A binder for this site faces a mixed chemical problem: it must fit against a short helix and the neighboring loops, where charged glutamates and polar glutamines lie among small or nonpolar side chains and exposed backbone. The target was an RNA-binding S4 domain-containing protein from Gammaproteobacteria, and the binder was a nanobody.

Target sequence: MAESVRLDRWLWAARFFKTRRLAVDAIKGGKVDVDGVRAKPARAVRAGNRLLIRKGPQTFEVDVEGLAEQRGPAPQAEALYTETDASVRA

Starting nanobody: DVQLVESGGGLVQAGGSLGLSCAASGTLSSVNVMGWYRQAPGKQREMVATSTSGGKTFYADSAKGRFTISRDNAKNTVYLQMNSLKPEDTAVYYCNYAEWTSSGKLLEYWGQGTQVTVSS

Backbone model:
Amino acid sequence: MAESVRLDRWLWAARFFKTRRLAVDAIKGGKVDVDGVRAKPARAVRAGNRLLIRKGPQTFEVDVEGLAEQRGPAPQAEALYTETDASVRA
Amino acid sequence: DVQLVESGGGLVQAGGSLGLSCAASGTLSSVNVMGWYRQAPGKQREMVATSTSGGKTFYADSAKGRFTISRDNAKNTVYLQMNSLKPEDTAVYYCNYAEWTSSGKLLEYWGQGTQVTVSS
């Protein structure tokens, strides 16, 4: 039973990146922080973690609501997280 | 296990309105999506409107401006208000509940469907 998922897989499953490889590249490039700390692709993500995701000109700040090891349709992926008020206003 | 109870279908004249509801019960995840899909004879089932547990909503182009999805998380119930109905909206409407398990798997449950018929 998994209580966490790898950061690279979660980002792909939540549809922040089209492929898991793109997620890995972004993490290695320093584009993703978990709870204020630059993360590695294998970083364990849990519900309650706060992610900062720098994707091109956009920066997303999200709270992890659920875990995913697979990629579903966009509505289902959107249930996995909540954007913070700061992220939505930016 | 999840059970879905749908209500609200029926026969209505073009231009009329109907409200659908769907209550989910059983062992529910706090991370879920509820919504409505429809299937007309000879066509594929299509999404009409969905609402996430976090309050995000999605609509098919055919539903925008006419249908409104709303949700009562305390009752685990989703509602679809359908206005300005057209004969093209005639279909069986299915409630859908999808959840992410603690292991990261996506599980889906479907209602038995309710008929909506819009006469010209």
């Amino acid at each position: 039973m998994a209580e966490s998922v790898r950061l690279d897989r979660w980002l792909w499953a939540a549809r922040f990146f089209k492929t898991r490889r793109l997620a890995v590249d972004a993490i290695k490039g320093g584009k993703v922080d978990v709870d204020g700390v630059r993360a590695k692709p294998a970083r364990a993500v849990r519900a309650g973690n706060r992610l900062l995701i720098r994707k091109g000109p956009q920066t997303f700040e999200v709270d992890v609501e659920g875990l995913a090891e697979q990629r579903g349709p966009a509505p289902q992926a959107e249930a996995l997280y909540t954007e913070t008020d700061a992220s939505v206003r930016a | 296990d999840v059970q879905l109870v749908e209500s609200g279908g029926g026969l209505v004249q073009a231009g009329g309105s109907l409200g659908l509801s769907c209550a989910a019960s059983g062992t529910l995840s706090s991370v879920n999506v509820m919504g409505w899909y429809r299937q007309a004879p000879g066509k594929q089932r299509e999404m009409v409107a969905t609402s996430t547990s976090g309050g995000k909503t999605f609509y098919a182009d055919s539903a925008k401006g006419r249908f409104t999805i709303s949700r009562d998380n305390a009752k685990n119930t989703v509602y679809l208000q359908m206005n300005s109905l057209k004969p093209e909206d005639t279909a069986v409407y299915y409630c859908n509940y999808a959840e992410w398990t603690s292991s990261g798997k996506l599980l889906e449950y479907w209602g038995q469907g309710t008929q909506v018929t819009v006469s010209s």

All structures and binding changes here came from a computer model's assessment of predicted interfaces, and none was measured. Nanobody residues are numbered sequentially along the chain, without an antibody numbering scheme. Each round was compared with the baseline, the best design up to that point.

Round one put arginine in place of Ser102, a CDR3 residue that only grazed the target's Ala2, Glu3 and Leu67. Predicted engagement with the target was preserved, and the baseline stayed. Arginine brushed Glu3 and Leu67 without forming a salt bridge, so its charge apparently went unused.

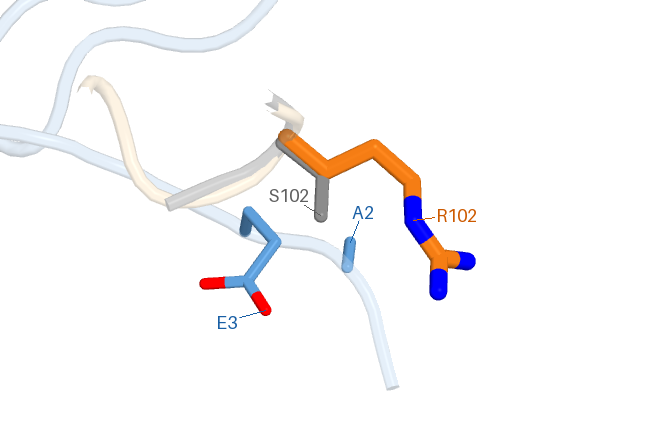
Arginine in place of Ser102 near the target's Ala2 and Glu3, with the old side chain gray, the new one orange and target residues blue. Here and below, any dashes link polar atoms that lie close in one sampled model; the text goes by what most predictions agree on, which may be fewer bonds.

Round two changed CDR1, with threonine in place of Val31 and leucine in place of Val33. Val31 had rested against the target's Glu65, Gly66 and Ala79, and Val33 against Gln76. Predicted recognition deteriorated sharply, and the model could not place the binder reliably. Added polarity at 31 or added bulk at 33 may have spoiled a close fit.

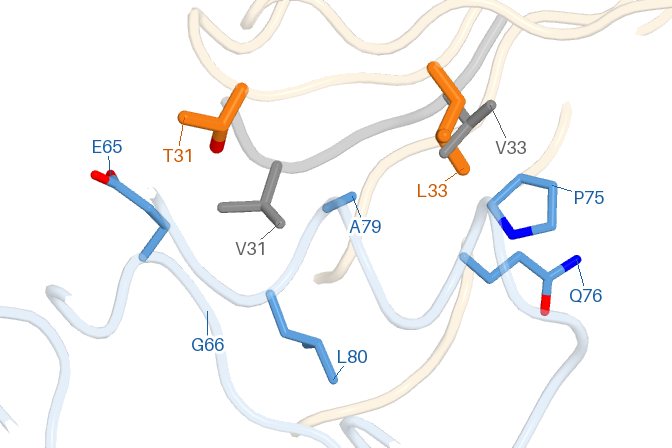
Threonine in place of Val31 and leucine in place of Val33, with the target's Glu65, Gly66, Pro75, Gln76, Ala79 and Leu80.

Round three tried proline in place of Ser103, which lay at the fringe of the target's Ala2 and Glu69. The predicted direction of binding was steeply downward. Proline did pack against Glu69, but its ring restricts the backbone and may have distorted the CDR3 turn.

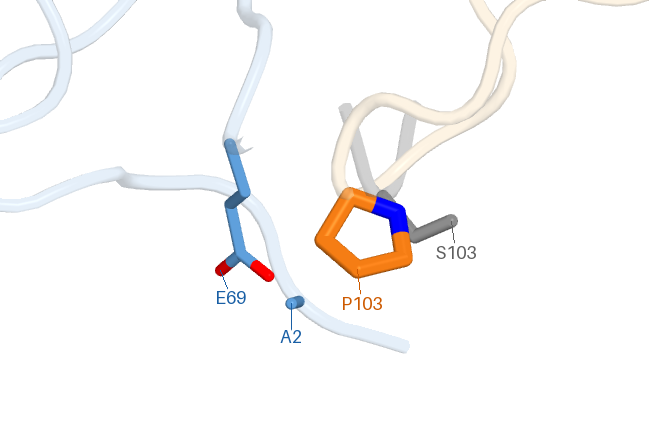
Proline in place of Ser103, with the target's Ala2 and Glu69.

Round four put aspartate in place of Ser102, again beside the target's Ala2, Glu3 and Leu67. Computed binding stayed flat, and the mutation was not kept. Aspartate skimmed Glu3 and Leu67 as arginine had. Since opposite charges fared alike, this position was probably too peripheral for charge to matter.

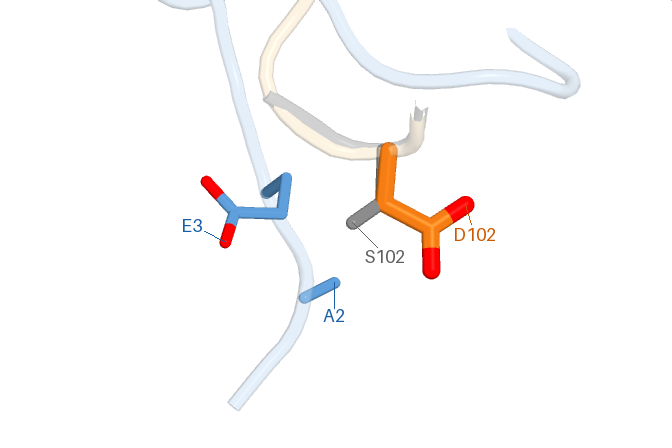
Aspartate in place of Ser102, with the target's Ala2 and Glu3.

Round five combined arginine in place of Lys56 with glutamate in place of Gly104. Lys56, in CDR2, had packed against the target's Glu78, formed a salt bridge with it, and hydrogen-bonded to the backbone of Glu78 and Tyr81. Gly104 had shared a backbone-to-backbone hydrogen bond with the target's Glu69. The variant lost much of its predicted affinity and had no dependable pose. Arginine's broader tip might have fitted poorly, or the new glutamate might have been crowded and repelled near Glu69.

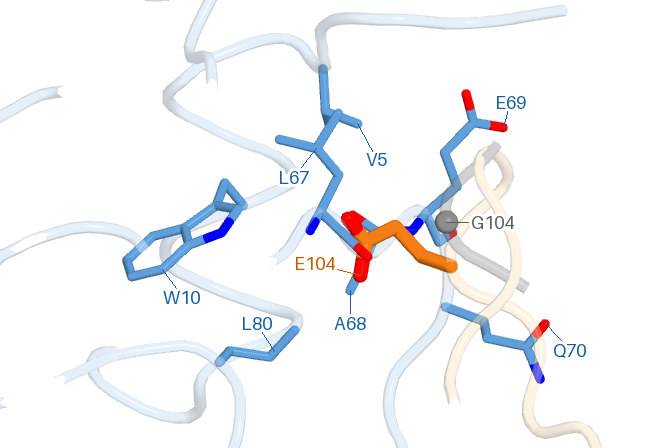
Glutamate in place of Gly104, laid onto the earlier design's pose, with the target's Val5, Trp10, Leu67, Ala68, Glu69, Gln70 and Leu80.

Round six placed leucine at Trp100 and threonine at Glu108, both in CDR3. Trp100 had lain against the target's Ala68, Gln70, Gln76 and Leu80 and hydrogen-bonded to the Gln76 backbone, whereas Glu108 scarcely reached Gln76. Modelled binding badly underperformed the baseline, with no convincing arrangement of the complex. Leucine lacks both the broad ring and the hydrogen-bond donor of tryptophan, a plausible cause, though it was not tested alone.

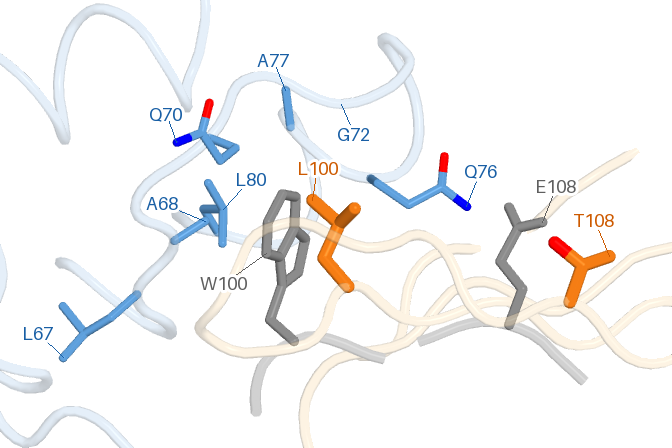
Leucine in place of Trp100 and threonine in place of Glu108, with the target's Leu67, Ala68, Gln70, Gly72, Gln76, Ala77 and Leu80.

Round seven used isoleucine in place of Asn32, a CDR1 residue in faint contact with the target's Ala79, and tyrosine in place of Gly104, the backbone partner of Glu69. Predicted engagement was severely impaired, and the binder's position became uncertain. An aromatic ring may not have fitted where glycine brought the two backbones together, but isoleucine could also have disturbed CDR1.

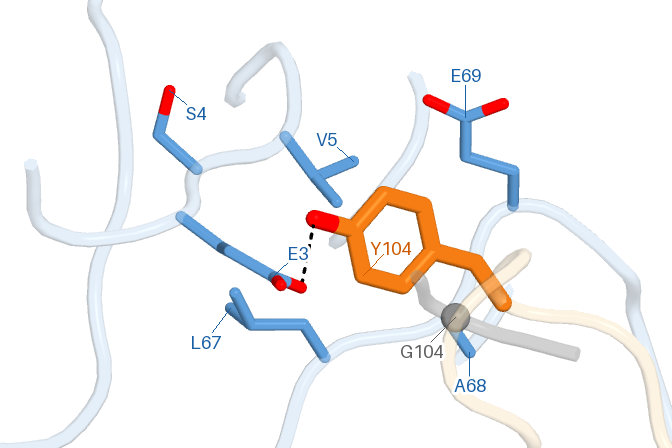
Tyrosine in place of Gly104, with the target's Glu3, Ser4, Val5, Leu67, Ala68 and Glu69.

Round eight put proline in place of Thr101, which lightly touched the target's Leu67. Modelled recognition deteriorated greatly. Proline made no consistent contact, and its neighbor Trp100 gave up the target's Gln70 and the hydrogen bond to the Gln76 backbone. New packing, of Trp100 against Leu67 and Ala79 and of Val33 against Pro75, did not compensate. The rigid residue seems to have shifted the tryptophan out of its seat.

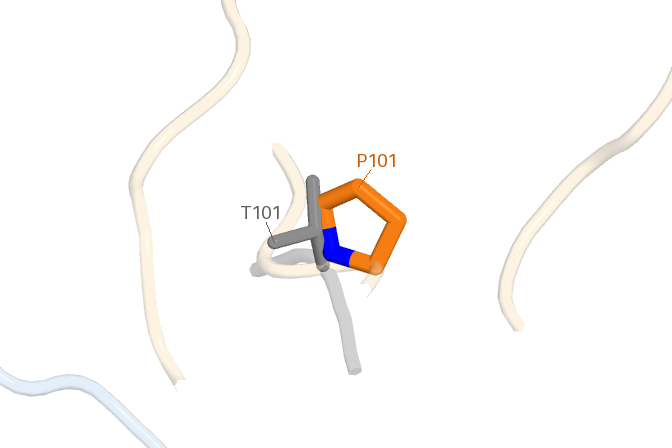
Proline in place of Thr101, with no target residue near enough to be drawn.

Round nine tried tyrosine in place of Asn96, at the base of CDR3 and just within reach of the target's Gln76. Predicted binding moved in neither direction, so the starting design remained the baseline. Tyrosine both packed against Gln76 and hydrogen-bonded to it; the contacts did not explain why this brought no gain.

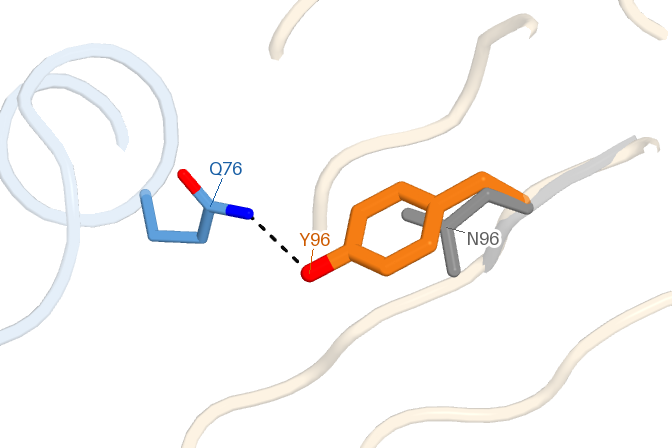
Tyrosine in place of Asn96, with the target's Gln76.

Round ten paired glycine in place of Ala98, which packed against the target's Gln76, with arginine in place of the peripheral Ser102. Computed binding went up, and both mutations entered the baseline. Gly98 hardly touched Gln76, and Arg102 still only brushed Glu3 and Leu67, but Val33 gained packing against the target's Pro75 and Leu106 against Gln70. Because arginine alone had been neutral, glycine was the likelier cause. Removing a methyl group perhaps let the surrounding residues settle closer.

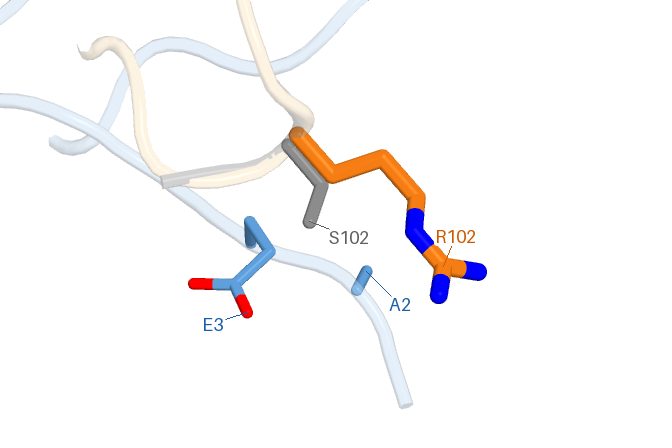
Arginine in place of Ser102, with the target's Ala2 and Glu3.

Round eleven put isoleucine in place of Gly98, marginally touching the target's Gln76, and lysine in place of Gly104, backbone-bonded to Glu69. Predicted affinity fell a long way. Isoleucine packed against Gln76, while lysine formed a salt bridge with Glu69, hydrogen-bonded to the target's Ser4 backbone and lay along Val5 and Leu67 through Glu69. The binder's Phe58 also reached Ala74, and Trp100 reached Ala79. Yet Val33 lost Gln76, and Trp100 lost Gln70 and its bond to the Gln76 backbone. The added bulk probably bought new contacts by displacing more valuable ones.

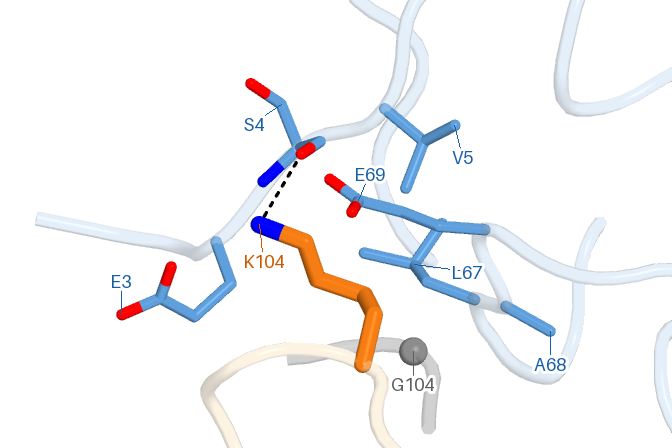
Lysine in place of Gly104, with the target's Glu3, Ser4, Val5, Leu67, Ala68 and Glu69.

Round twelve returned alanine in place of Gly98, at the edge of the target's Gln76, and added glutamine in place of Glu108, which in this baseline hydrogen-bonded to Gln76. Modelled binding underperformed the baseline. Alanine packed against Gln76 again, Val33 lost Pro75, and Gln108 merely grazed Gln76. This fitted a preference for glycine at 98, although the lost hydrogen bond could also have contributed.

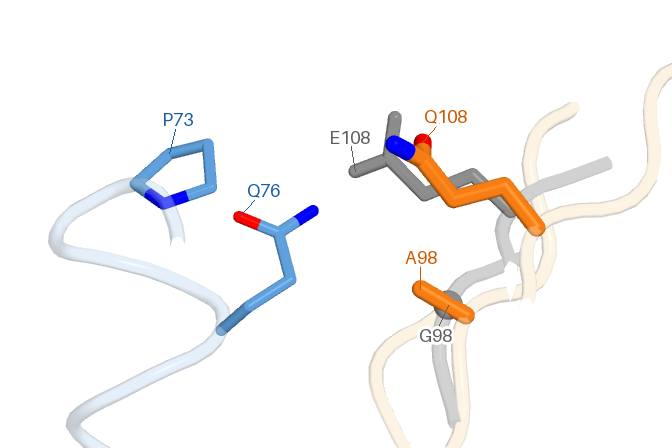
Alanine in place of Gly98 and glutamine in place of Glu108, with the target's Pro73 and Gln76.

Round thirteen tried serine in place of Asn32, which made only glancing contact with the target's Ala79. Predicted engagement was enhanced, and Ser32 joined the baseline. Serine touched Ala79 just as lightly, so the contacts offered no explanation. A smaller residue may have suited the shape of CDR1 between its two valines.

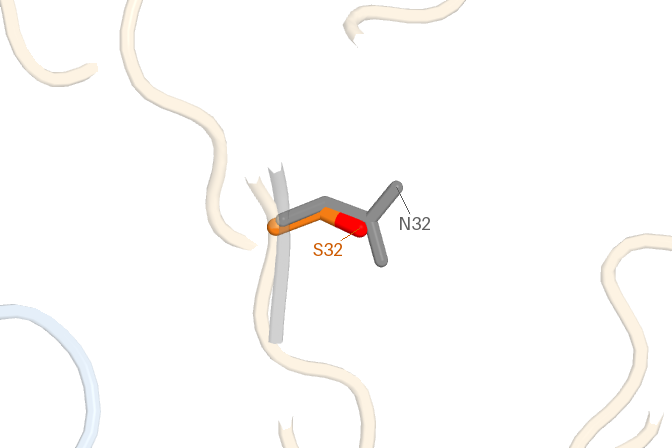
Serine in place of Asn32, with no target residue near enough to be drawn.

Round fourteen put isoleucine in place of Phe58, a CDR2 residue lying against the target's Pro75 and Glu78. Predicted recognition continued essentially unaltered, and phenylalanine was retained. Isoleucine covered the same two residues. The binder's Thr50 took up contact with Pro75 as Val33 lost it, while Lys56 bonded to the Tyr81 backbone and Asn96 to Gln76. Nonpolar cover here apparently did not require an aromatic ring.

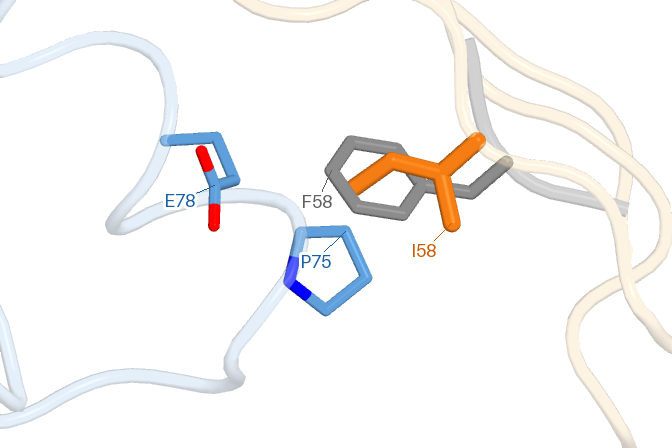
Isoleucine in place of Phe58, with the target's Pro75 and Glu78.

Round fifteen combined glutamine in place of Lys56 with leucine in place of Ser103. Lys56 had held the target's Glu78 through packing, a salt bridge and a backbone hydrogen bond; Ser103 had skimmed Glu3, Val5 and Glu69. The direction of computed binding was sharply downward. Gln56 scarcely met Glu78, and Leu103 only brushed Ala2 and Glu69, although Thr50 gained contact with Pro75 and Glu108 a hydrogen bond to Gln76. Losing the charge pair was a likely cost, but leucine may also have upset the turn.

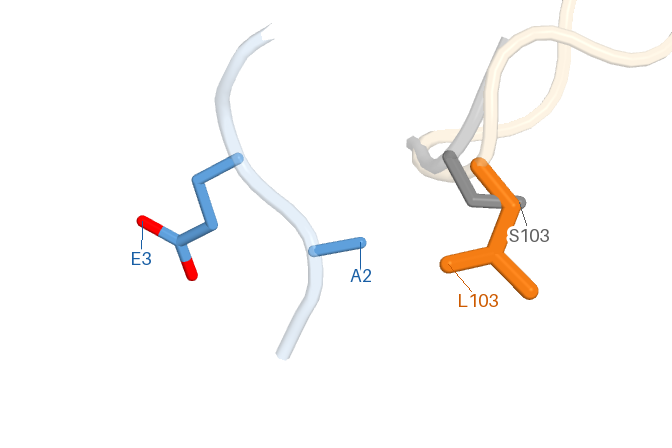
Leucine in place of Ser103, with the target's Ala2 and Glu3.

Round sixteen put asparagine in place of Lys105, a CDR3 residue that in this baseline packed against the target's Glu69 and formed a salt bridge with it. Predicted binding went down steeply. Asparagine made only slight contact with Glu69 and Gln70, and a hydrogen bond gained between Lys56 and the Tyr81 backbone did not make up the difference. This single mutation suggested that Glu69 called for a long, positively charged partner.

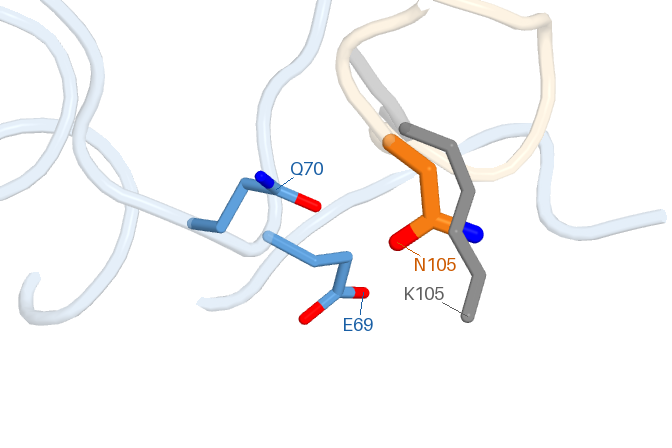
Asparagine in place of Lys105, with the target's Glu69 and Gln70.

The best design overall came from round thirteen and carried Ser32, Gly98 and Arg102. Its interface was modelled with confidence, and its predicted binding was far better than that of the start.

Final nanobody: DVQLVESGGGLVQAGGSLGLSCAASGTLSSVSVMGWYRQAPGKQREMVATSTSGGKTFYADSAKGRFTISRDNAKNTVYLQMNSLKPEDTAVYYCNYGEWTRSGKLLEYWGQGTQVTVSS

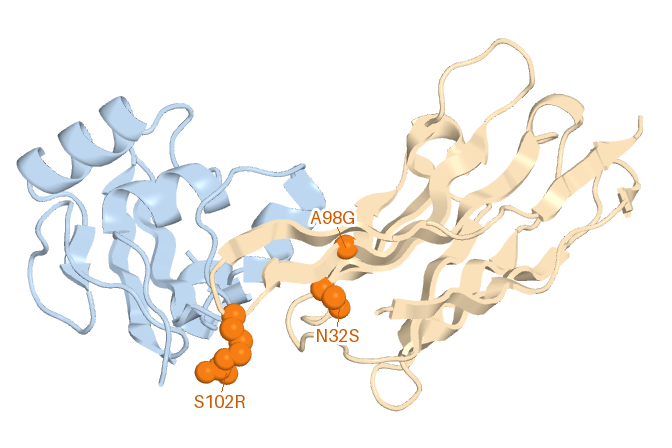
The whole final complex, with the target pale blue, the binder pale orange and the side chains that differ from the start as orange spheres.

The predictions favored a binder with Trp100 seated among the target's Ala68, Gln70, Gln76 and Leu80, flanked by lysines at 56 and 105 that paired with Glu78 and Glu69. Gly104 and Leu106 supplied backbone hydrogen bonds to Glu69 and Gln70. Val31, Val33 and Thr52 provided compact packing along the target's helix, and either phenylalanine or isoleucine at 58 covered Pro75 and Glu78. The evidence was direct for Lys105, whereas Val31, Val33, Lys56, Trp100 and Gly104 were changed only in paired mutations, and Thr52 and Leu106 were never varied.

The model also favored small residues at 32 and 98 and tolerated either charge at 102. It disfavored proline at 101 or 103, loss of the charge at 105, and every tested variant with a side chain at 104. Above all, it favored leaving room for the existing contacts, since additional ones did not help when the tryptophan was displaced.